A tyrosine in a loop is the most distinctive residue of this site, on an FHA domain-containing protein from Chitinophaga. The binder is a 116-residue nanobody.

Target sequence: MEKIATPIGIRLTNKVTNRYFELKFFNAAHFGREKMGKSIFNDNSISRNHCMIKLIKDDYWVVDVGSTYGTFVEVDGEDIACTSLVQLQNGGTLKLATIPFLVEYIY

Starting nanobody: EVQLVESGGGLVQAGGSLRLSCAASGSTLSLHLVGWYRQAPGKQRVVVASIIPTGVTSYSNSVKGRFTISRDNAKNTVYLQMNSLKPEDTAVYYCWLKRGALGDYWGQGTQVTVSS

A model of the two together, with the target as the first chain:
């Protein structure tokens, strides 16, 4: 059986501003404006506690945790609301409210 | 109780236009994220367009440039103007209201069918 690397975190790059934020965690992390702080120069439309990102096997998954304006993942040009766990693709797009982020796995 | 009633669906030829309406009661639409989902046969429900209280809109890549979401606060109604329709736009379209911790609400849906 071929072994694949397990990621140690996720990098989120704001696709409009090119500023980024990295999360390194074992199982799960809550994410939102509280963790982004002022360093990403975010819009107030992102909730303080917006979504939860979970590592399941070798992939990251996201679910909205009661955000004001929603969490969405782009799949094949369509937007899927993260009302339950949705997989984040390495190189894919995550939208927090109206703001698109490039998703990159960290190894 | 929140109620969302969609209308404006129907059969249209490719290249044509339709305007969907969603009238709301039990909640003020301009205070929340409101939008449109669609579900095509055999596919999962996807978000098409949304608008937040500030008036900022978001669109899926599949409809950007062809569809426009708008809101009439006096009528407590949200619209989806659909232009340059394609057969792949055939779906049931649902009005969607997100009230954060108070939960999400969907209408019963309106069928849009685009023939070639």
């Amino acid at each position: 059986m071929e072994k694949i690397a397990t990621p140690i975190g996720i990098r989120l790059t704001n696709k409009v501003t090119n500023r980024y934020f990295e999360l390194k965690f074992f199982n799960a992390a809550h994410f939102g404006r509280e963790k982004m702080g002022k360093s990403i120069f975010n819009d107030n439309s992102i909730s303080r506690n917006h979504c939860m990102i979970k590592l399941i096997k070798d992939d990251y998954w996201v679910v909205d945790v009661g955000s004001t304006y929603g969490t969405f993942v782009e799949v094949d040009g369509e937007d899927i609301a993260c009302t339950s766990l949705v997989q984040l693709q390495n190189g894919g797009t995550l939208k927090l409210a109206t703001i698109p982020f490039l998703v990159e796995y960290i190894y | 109780e929140v109620q969302l009633v969609e209308s404006g669906g129907g059969l249209v030829q490719a290249g044509g236009s339709l305007r969907l309406s969603c009238a709301a009661s039990g909640s003020t639409l301009s205070l929340h994220l409101v939008g449109w989902y669609r579900q095509a046969p055999g596919k999962q429900r996807v978000v098409v367009a949304s608008i937040i209280p500030t008036g900022v809109t978001s669109y899926s890549n599949s409809v950007k440039g062809r569809f426009t979401i708008s809101r009439d606060n006096a009528k407590n109604t949200v619209y989806l103007q659909m232009n340059s329709l394609k057969p792949e736009d055939t779906a049931v379209y649902y009005c969607w209201l997100k009230r954060g911790a108070l939960g999400d609400y969907w209408g019963q849906g309106t069928q849009v069918t685009v023939s070639s």

Numbering runs sequentially along each chain, without an antibody scheme. All structures and outcomes here come from computation, and none was measured in an experiment.

The tyrosine is the target's Y69, and the nanobody starts with L33, I52 and P53 against it. Its framework lies along the target's G77 to A81 stretch. Each round mutates the best design so far and is compared with it.

## Round 1: I52->G

I52->G in CDR2 makes the nanobody much less likely to bind, by the model. The isoleucine rests against the target's Y69, while the glycine variant has no reliable pose. Removing the side chain probably takes away nonpolar cover for the ring.

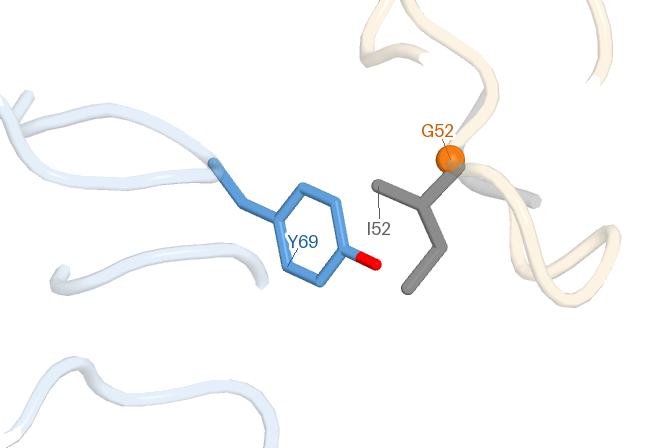
I52->G laid onto the earlier pose near target Y69, with the old side chain gray, the new residue orange and target residues blue. Throughout, dashed lines are the polar contacts of just the one model drawn; the text goes by what most predictions agree on, which may be fewer bonds.

## Round 2: I52->R

With I52->R, predicted binding is also far less likely. The model cannot place this variant confidently, so there are no new contacts to read. A long, charged side chain seems a poor substitute for compact hydrocarbon beside the target's Y69.

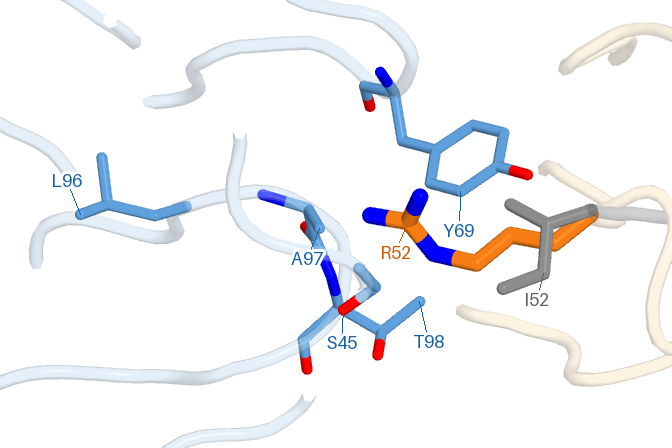
I52->R laid onto the earlier pose, near target S45, Y69 and T98.

## Round 3: K98->Y

K98->Y in CDR3 leaves the design much less likely to bind, by the model. The lysine lies along the target's T68, Y69 and G70 and forms a salt bridge with its D64. Tyrosine yields no dependable pose, perhaps because a rigid, neutral ring cannot follow that loop.

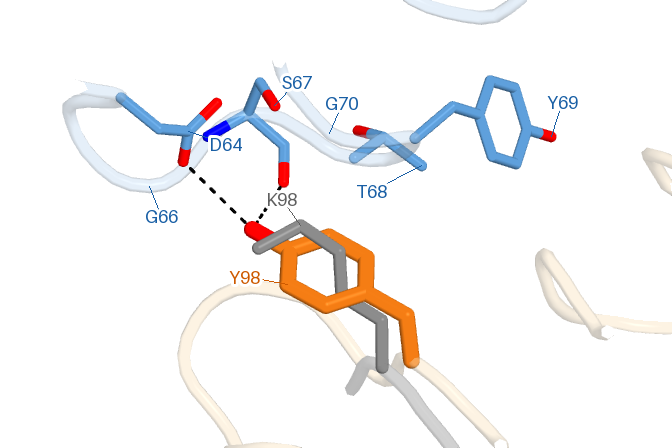
K98->Y beside target D64, T68, Y69 and G70.

## Round 4: W96->V

After W96->V in CDR3, the design is about as likely to bind as before, by the model. Tryptophan touches the target's F72 and valine makes no consistent contact, so that aromatic pairing seems to add little. The starting design remains the best so far.

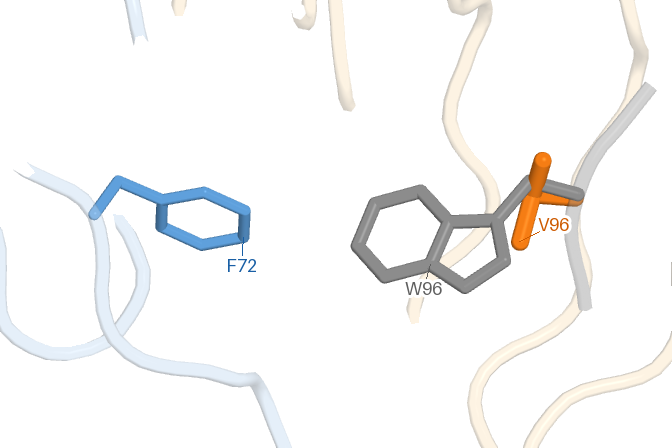
W96->V beside target F72.

## Round 5: S58->I

The model rates S58->I, in CDR2, less likely to bind. Both residues sit against the target's T98, so the contacts do not explain the drop. Extra bulk or the missing hydroxyl could be responsible.

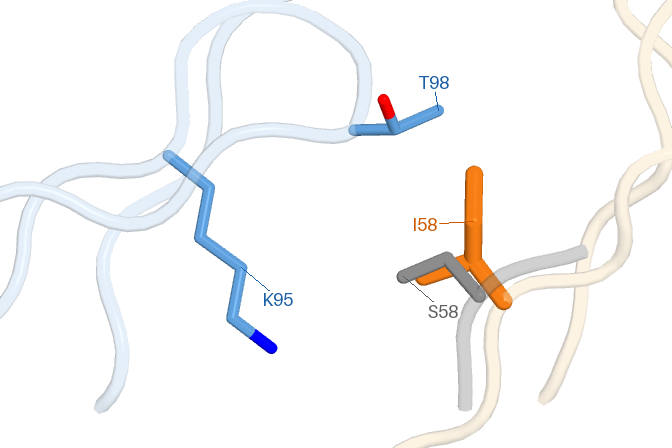
S58->I near target K95 and T98.

## Round 6: S58->R

S58->R also makes binding less likely in the model. Arginine gives up serine's contact with target T98 and brings its positive charge near target K95, which may repel it. CDR3 gains hydrogen bonds to the target's G66 and S67 backbone, but binder V56 leaves T98 and binder N61 loses its hydrogen bonds to target E74 and G77.

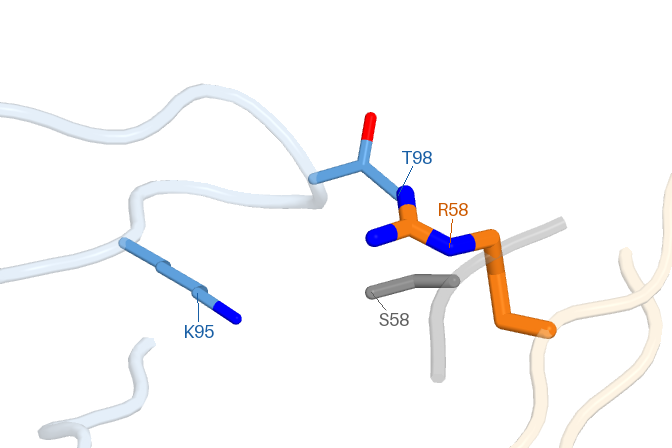
S58->R near target K95 and T98.

## Round 7: V56->R

V56->R in CDR2 is more likely to bind, by the model. Valine touches the target's T98, whereas arginine reaches its D43 and forms a salt bridge, the probable source of the gain. Binder I52 now contacts T98 as well. This becomes the best design so far.

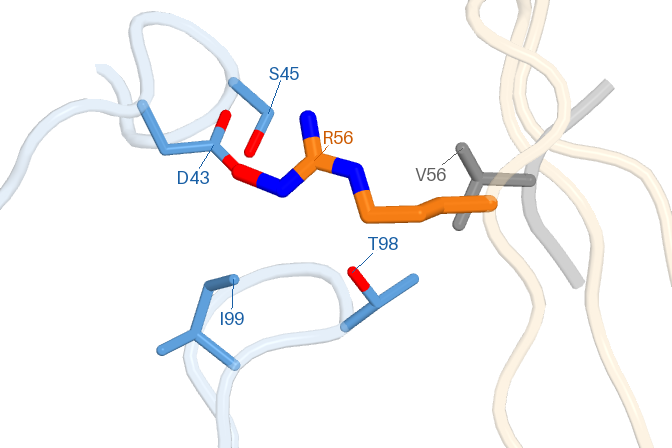
V56->R among target D43, S45, T98 and I99.

## Round 8: L33->W

L33->W in CDR1 is predicted to be far less likely to bind. Leucine sits against the target's Y69, and with tryptophan the model finds no trustworthy pose. The double ring is probably too bulky for this spot.

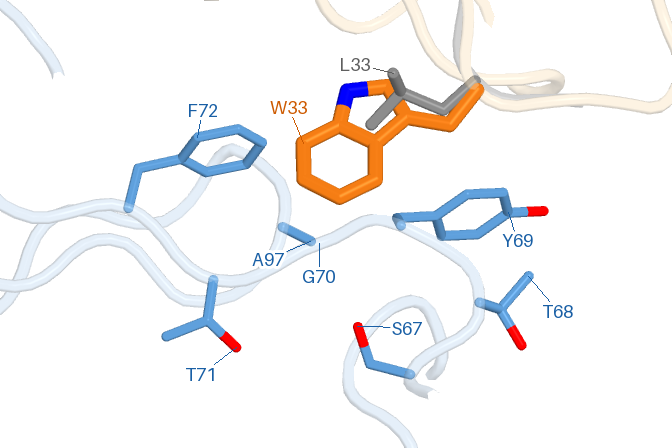
L33->W laid onto the earlier pose, near target Y69, G70 and F72.

## Round 9: L33->M

With L33->M, the nanobody is more likely to bind, by the model. Methionine keeps the contact with target Y69 and adds target F72, suggesting that a flexible, unbranched chain fits between these rings. Binder S60 loses touch with target D79, and binder K98 loses its salt bridge to target D64. M33 is carried forward with R56.

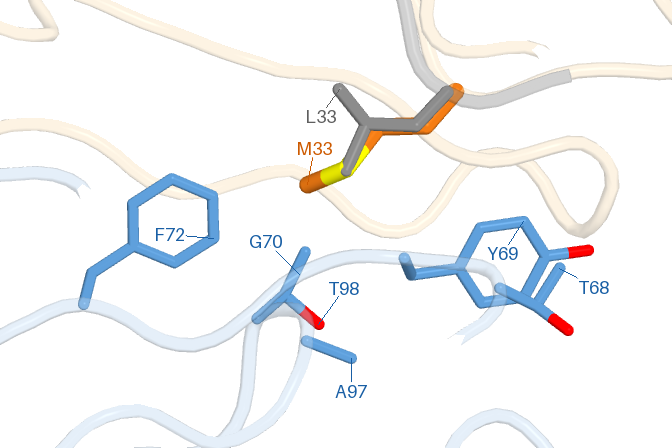
L33->M near target Y69 and F72.

## Round 10: T54->D

T54->D in CDR2 makes predicted binding more likely. Neither threonine nor aspartate touches the target consistently, so the contacts leave this gain unexplained. D54 joins M33 and R56 in the best design so far.

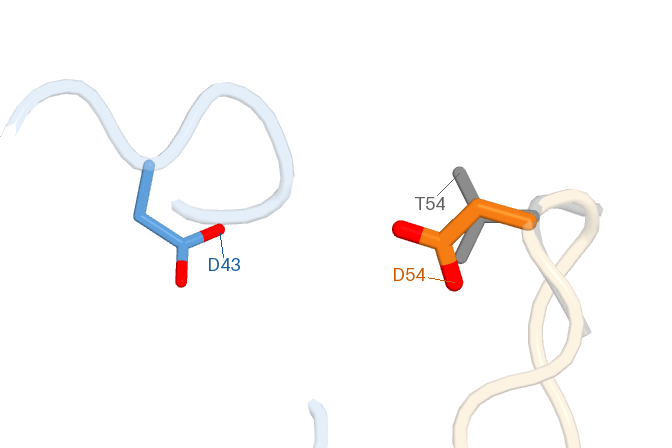
T54->D with target D43.

## Round 11: R56->T

R56->T is much less likely to bind, by the model. The salt bridge to target D43 disappears, threonine only grazes target T98, and binder I52 loses its own T98 contact. A short, neutral side chain apparently cannot replace arginine's reach and charge.

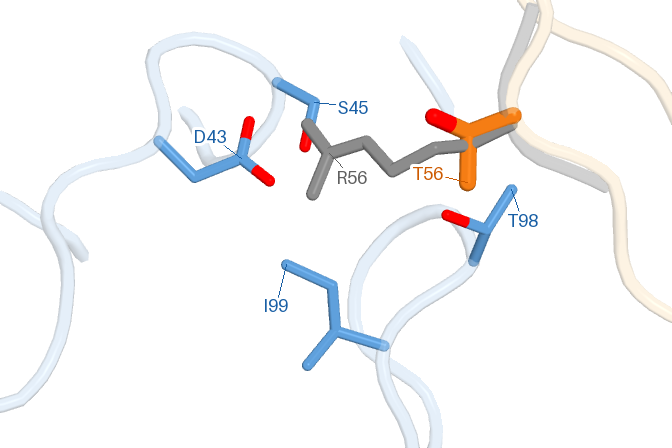
R56->T among target D43, S45, T98 and I99.

## Round 12: I52->E

The model finds I52->E far less likely to bind. Glutamate hydrogen-bonds to the target's S45 and T98 but abandons its Y69. Binder M33 and Y37 also pick up contacts, with target T98 and A81 respectively. These additions apparently cannot pay for losing nonpolar contact with the tyrosine, which fits the glycine and arginine results.

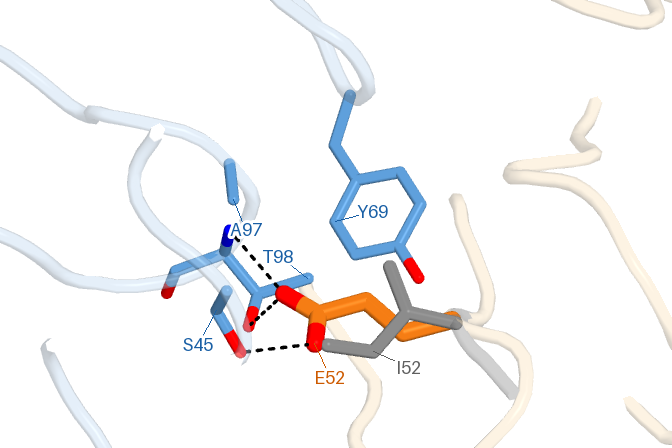
I52->E near target S45, Y69 and T98.

## Round 13: S58->R

S58->R, now on the design carrying M33, D54 and R56, makes binding much less likely in the model. Serine here hydrogen-bonds to target K95 and touches T98. Arginine loses that bond and lies against target F72, K95 and T98, forming a salt bridge with D79 but again crowding K95's positive charge.

Binder K98 gains bonds to target D64 and S67, while binder V47 loses side-chain contact with D79. The new pairings seem not to offset an awkward fit.

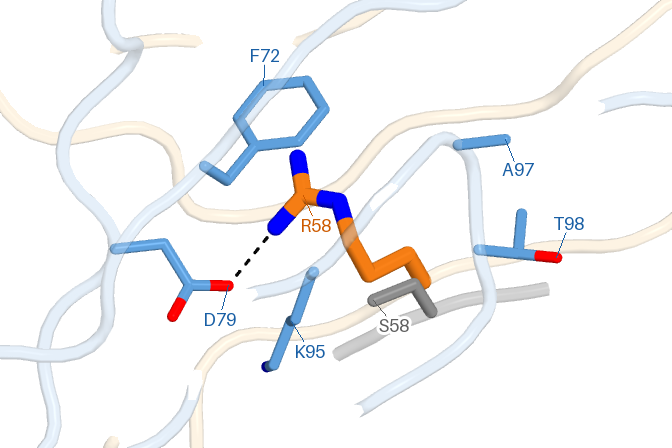
S58->R among target F72, D79, K95 and T98.

## Round 14: S58->W

With S58->W, the design is far less likely to bind, by the model. Serine's contacts with target K95 and T98 give way to an uncertain pose. Tryptophan is neutral, so size is probably a problem here even without charge.

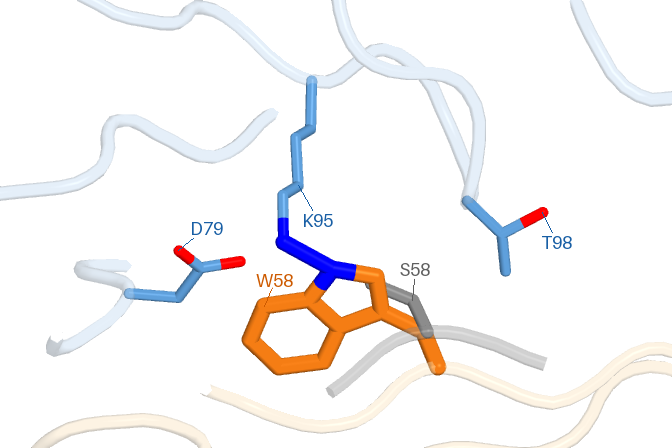
S58->W near target D79, K95 and T98.

## Round 15: R56->N

R56->N makes predicted binding less likely. Asparagine loses the salt bridge to target D43 and merely brushes target T98. Polarity alone does not seem to be enough.

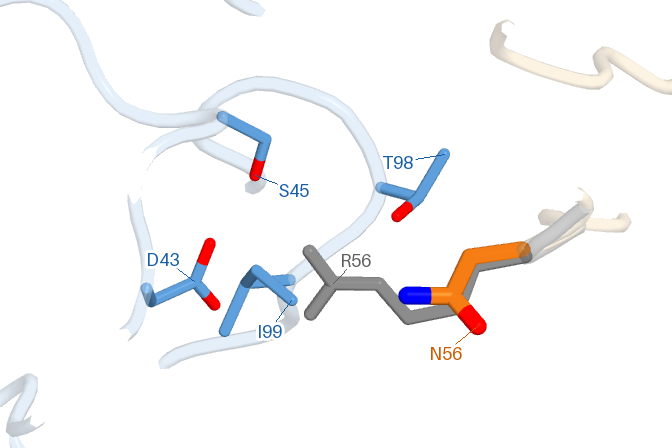
R56->N among target D43, S45, T98 and I99.

## Round 16: R56->Y

R56->Y is likewise less likely to bind, by the model. Tyrosine hardly reaches target T98, the D43 salt bridge is gone, and binder I52 also leaves T98. Since small and large neutral residues all trail arginine, its charge probably matters.

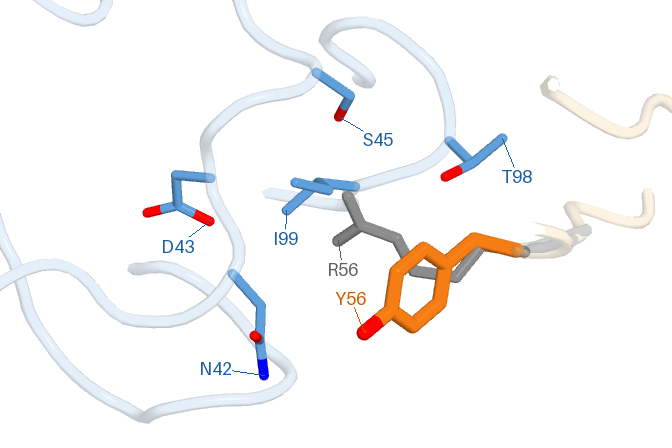
R56->Y near target N42, D43, S45 and T98.

## Round 17: M33->R

M33->R leaves the nanobody much less likely to bind in the model. Methionine spans the target's Y69 and F72, while the arginine variant cannot be positioned with confidence. Both chains are flexible, so the likely trouble is a larger, charged tip in a nonpolar spot.

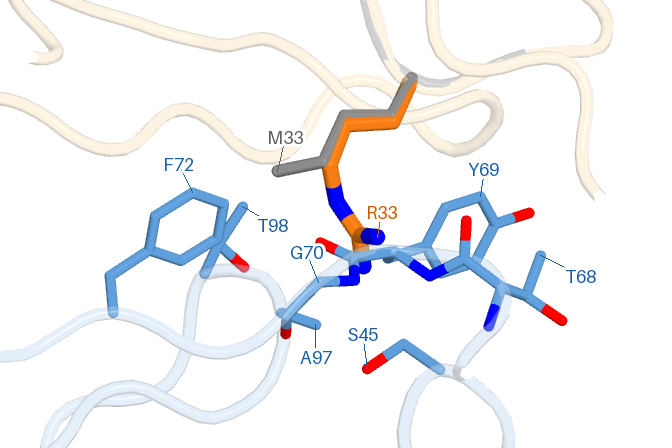
M33->R laid onto the earlier pose, near target Y69, F72 and T98.

## Round 18: S58->K

By the model, S58->K is far less likely to bind. Lysine loses serine's hydrogen bond to target K95 and only skims T98. Binder K98 gains bonds to target D64 and S67, but binder R38, V46 and I52 lose their contacts with target E78, I80 and T98 respectively. Once more, a larger residue appears to unsettle the wider interface.

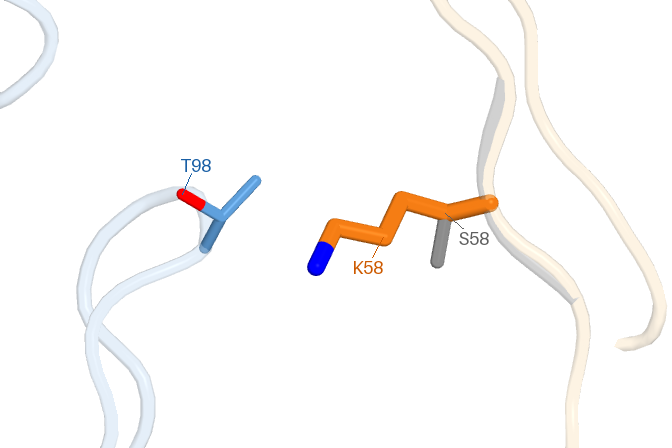
S58->K near target T98, with the old binder laid onto the new pose.

## What this target wants

The best design overall is the one from round 10, carrying L33->M, T54->D and V56->R. By the model, it is much more likely to bind than the start, and its predicted interface is confident.

Final nanobody: EVQLVESGGGLVQAGGSLRLSCAASGSTLSLHMVGWYRQAPGKQRVVVASIIPDGRTSYSNSVKGRFTISRDNAKNTVYLQMNSLKPEDTAVYYCWLKRGALGDYWGQGTQVTVSS

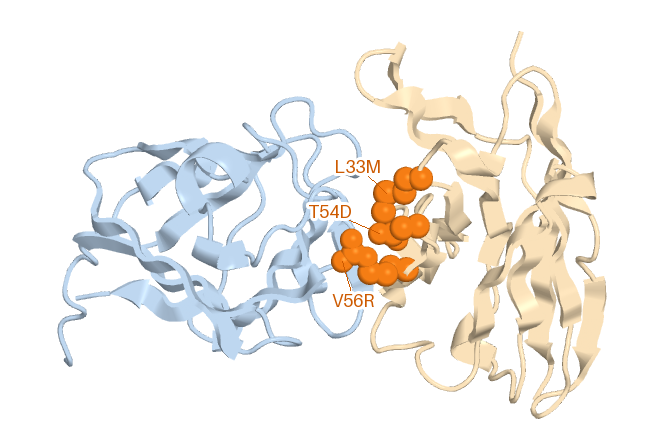
The final complex, with the target pale blue, the binder pale orange and the side chains from L33->M, T54->D and V56->R as orange spheres.

The predictions favor moderately sized nonpolar side chains around the target's Y69. That means methionine at binder position 33, which also reaches target F72, and isoleucine at 52, which also touches target T98. Binder K98 is preferred over tyrosine along the same loop, though the final design lacks its salt bridge.

In CDR2, they favor arginine at 56 to pair with target D43 and a small serine at 58 beside target K95 and T98. Aspartate at 54 helps for reasons the contacts do not show. In CDR3, position 96 tolerates valine, at least in the starting design.

The framework supplies the rest of the modelled interface. Binder R38 pairs with target E78, V46 and V47 cover the target's F72 and E78 to I80, and N61 and S62 hydrogen-bond around its E74, G77 and E78. None of these binder positions was varied, so their preferences are untested.

The predictions argue against charge or great bulk at 33, glycine or charge at 52, neutral residues at 56, and larger side chains at 58, even when a mutation adds hydrogen bonds or a salt bridge.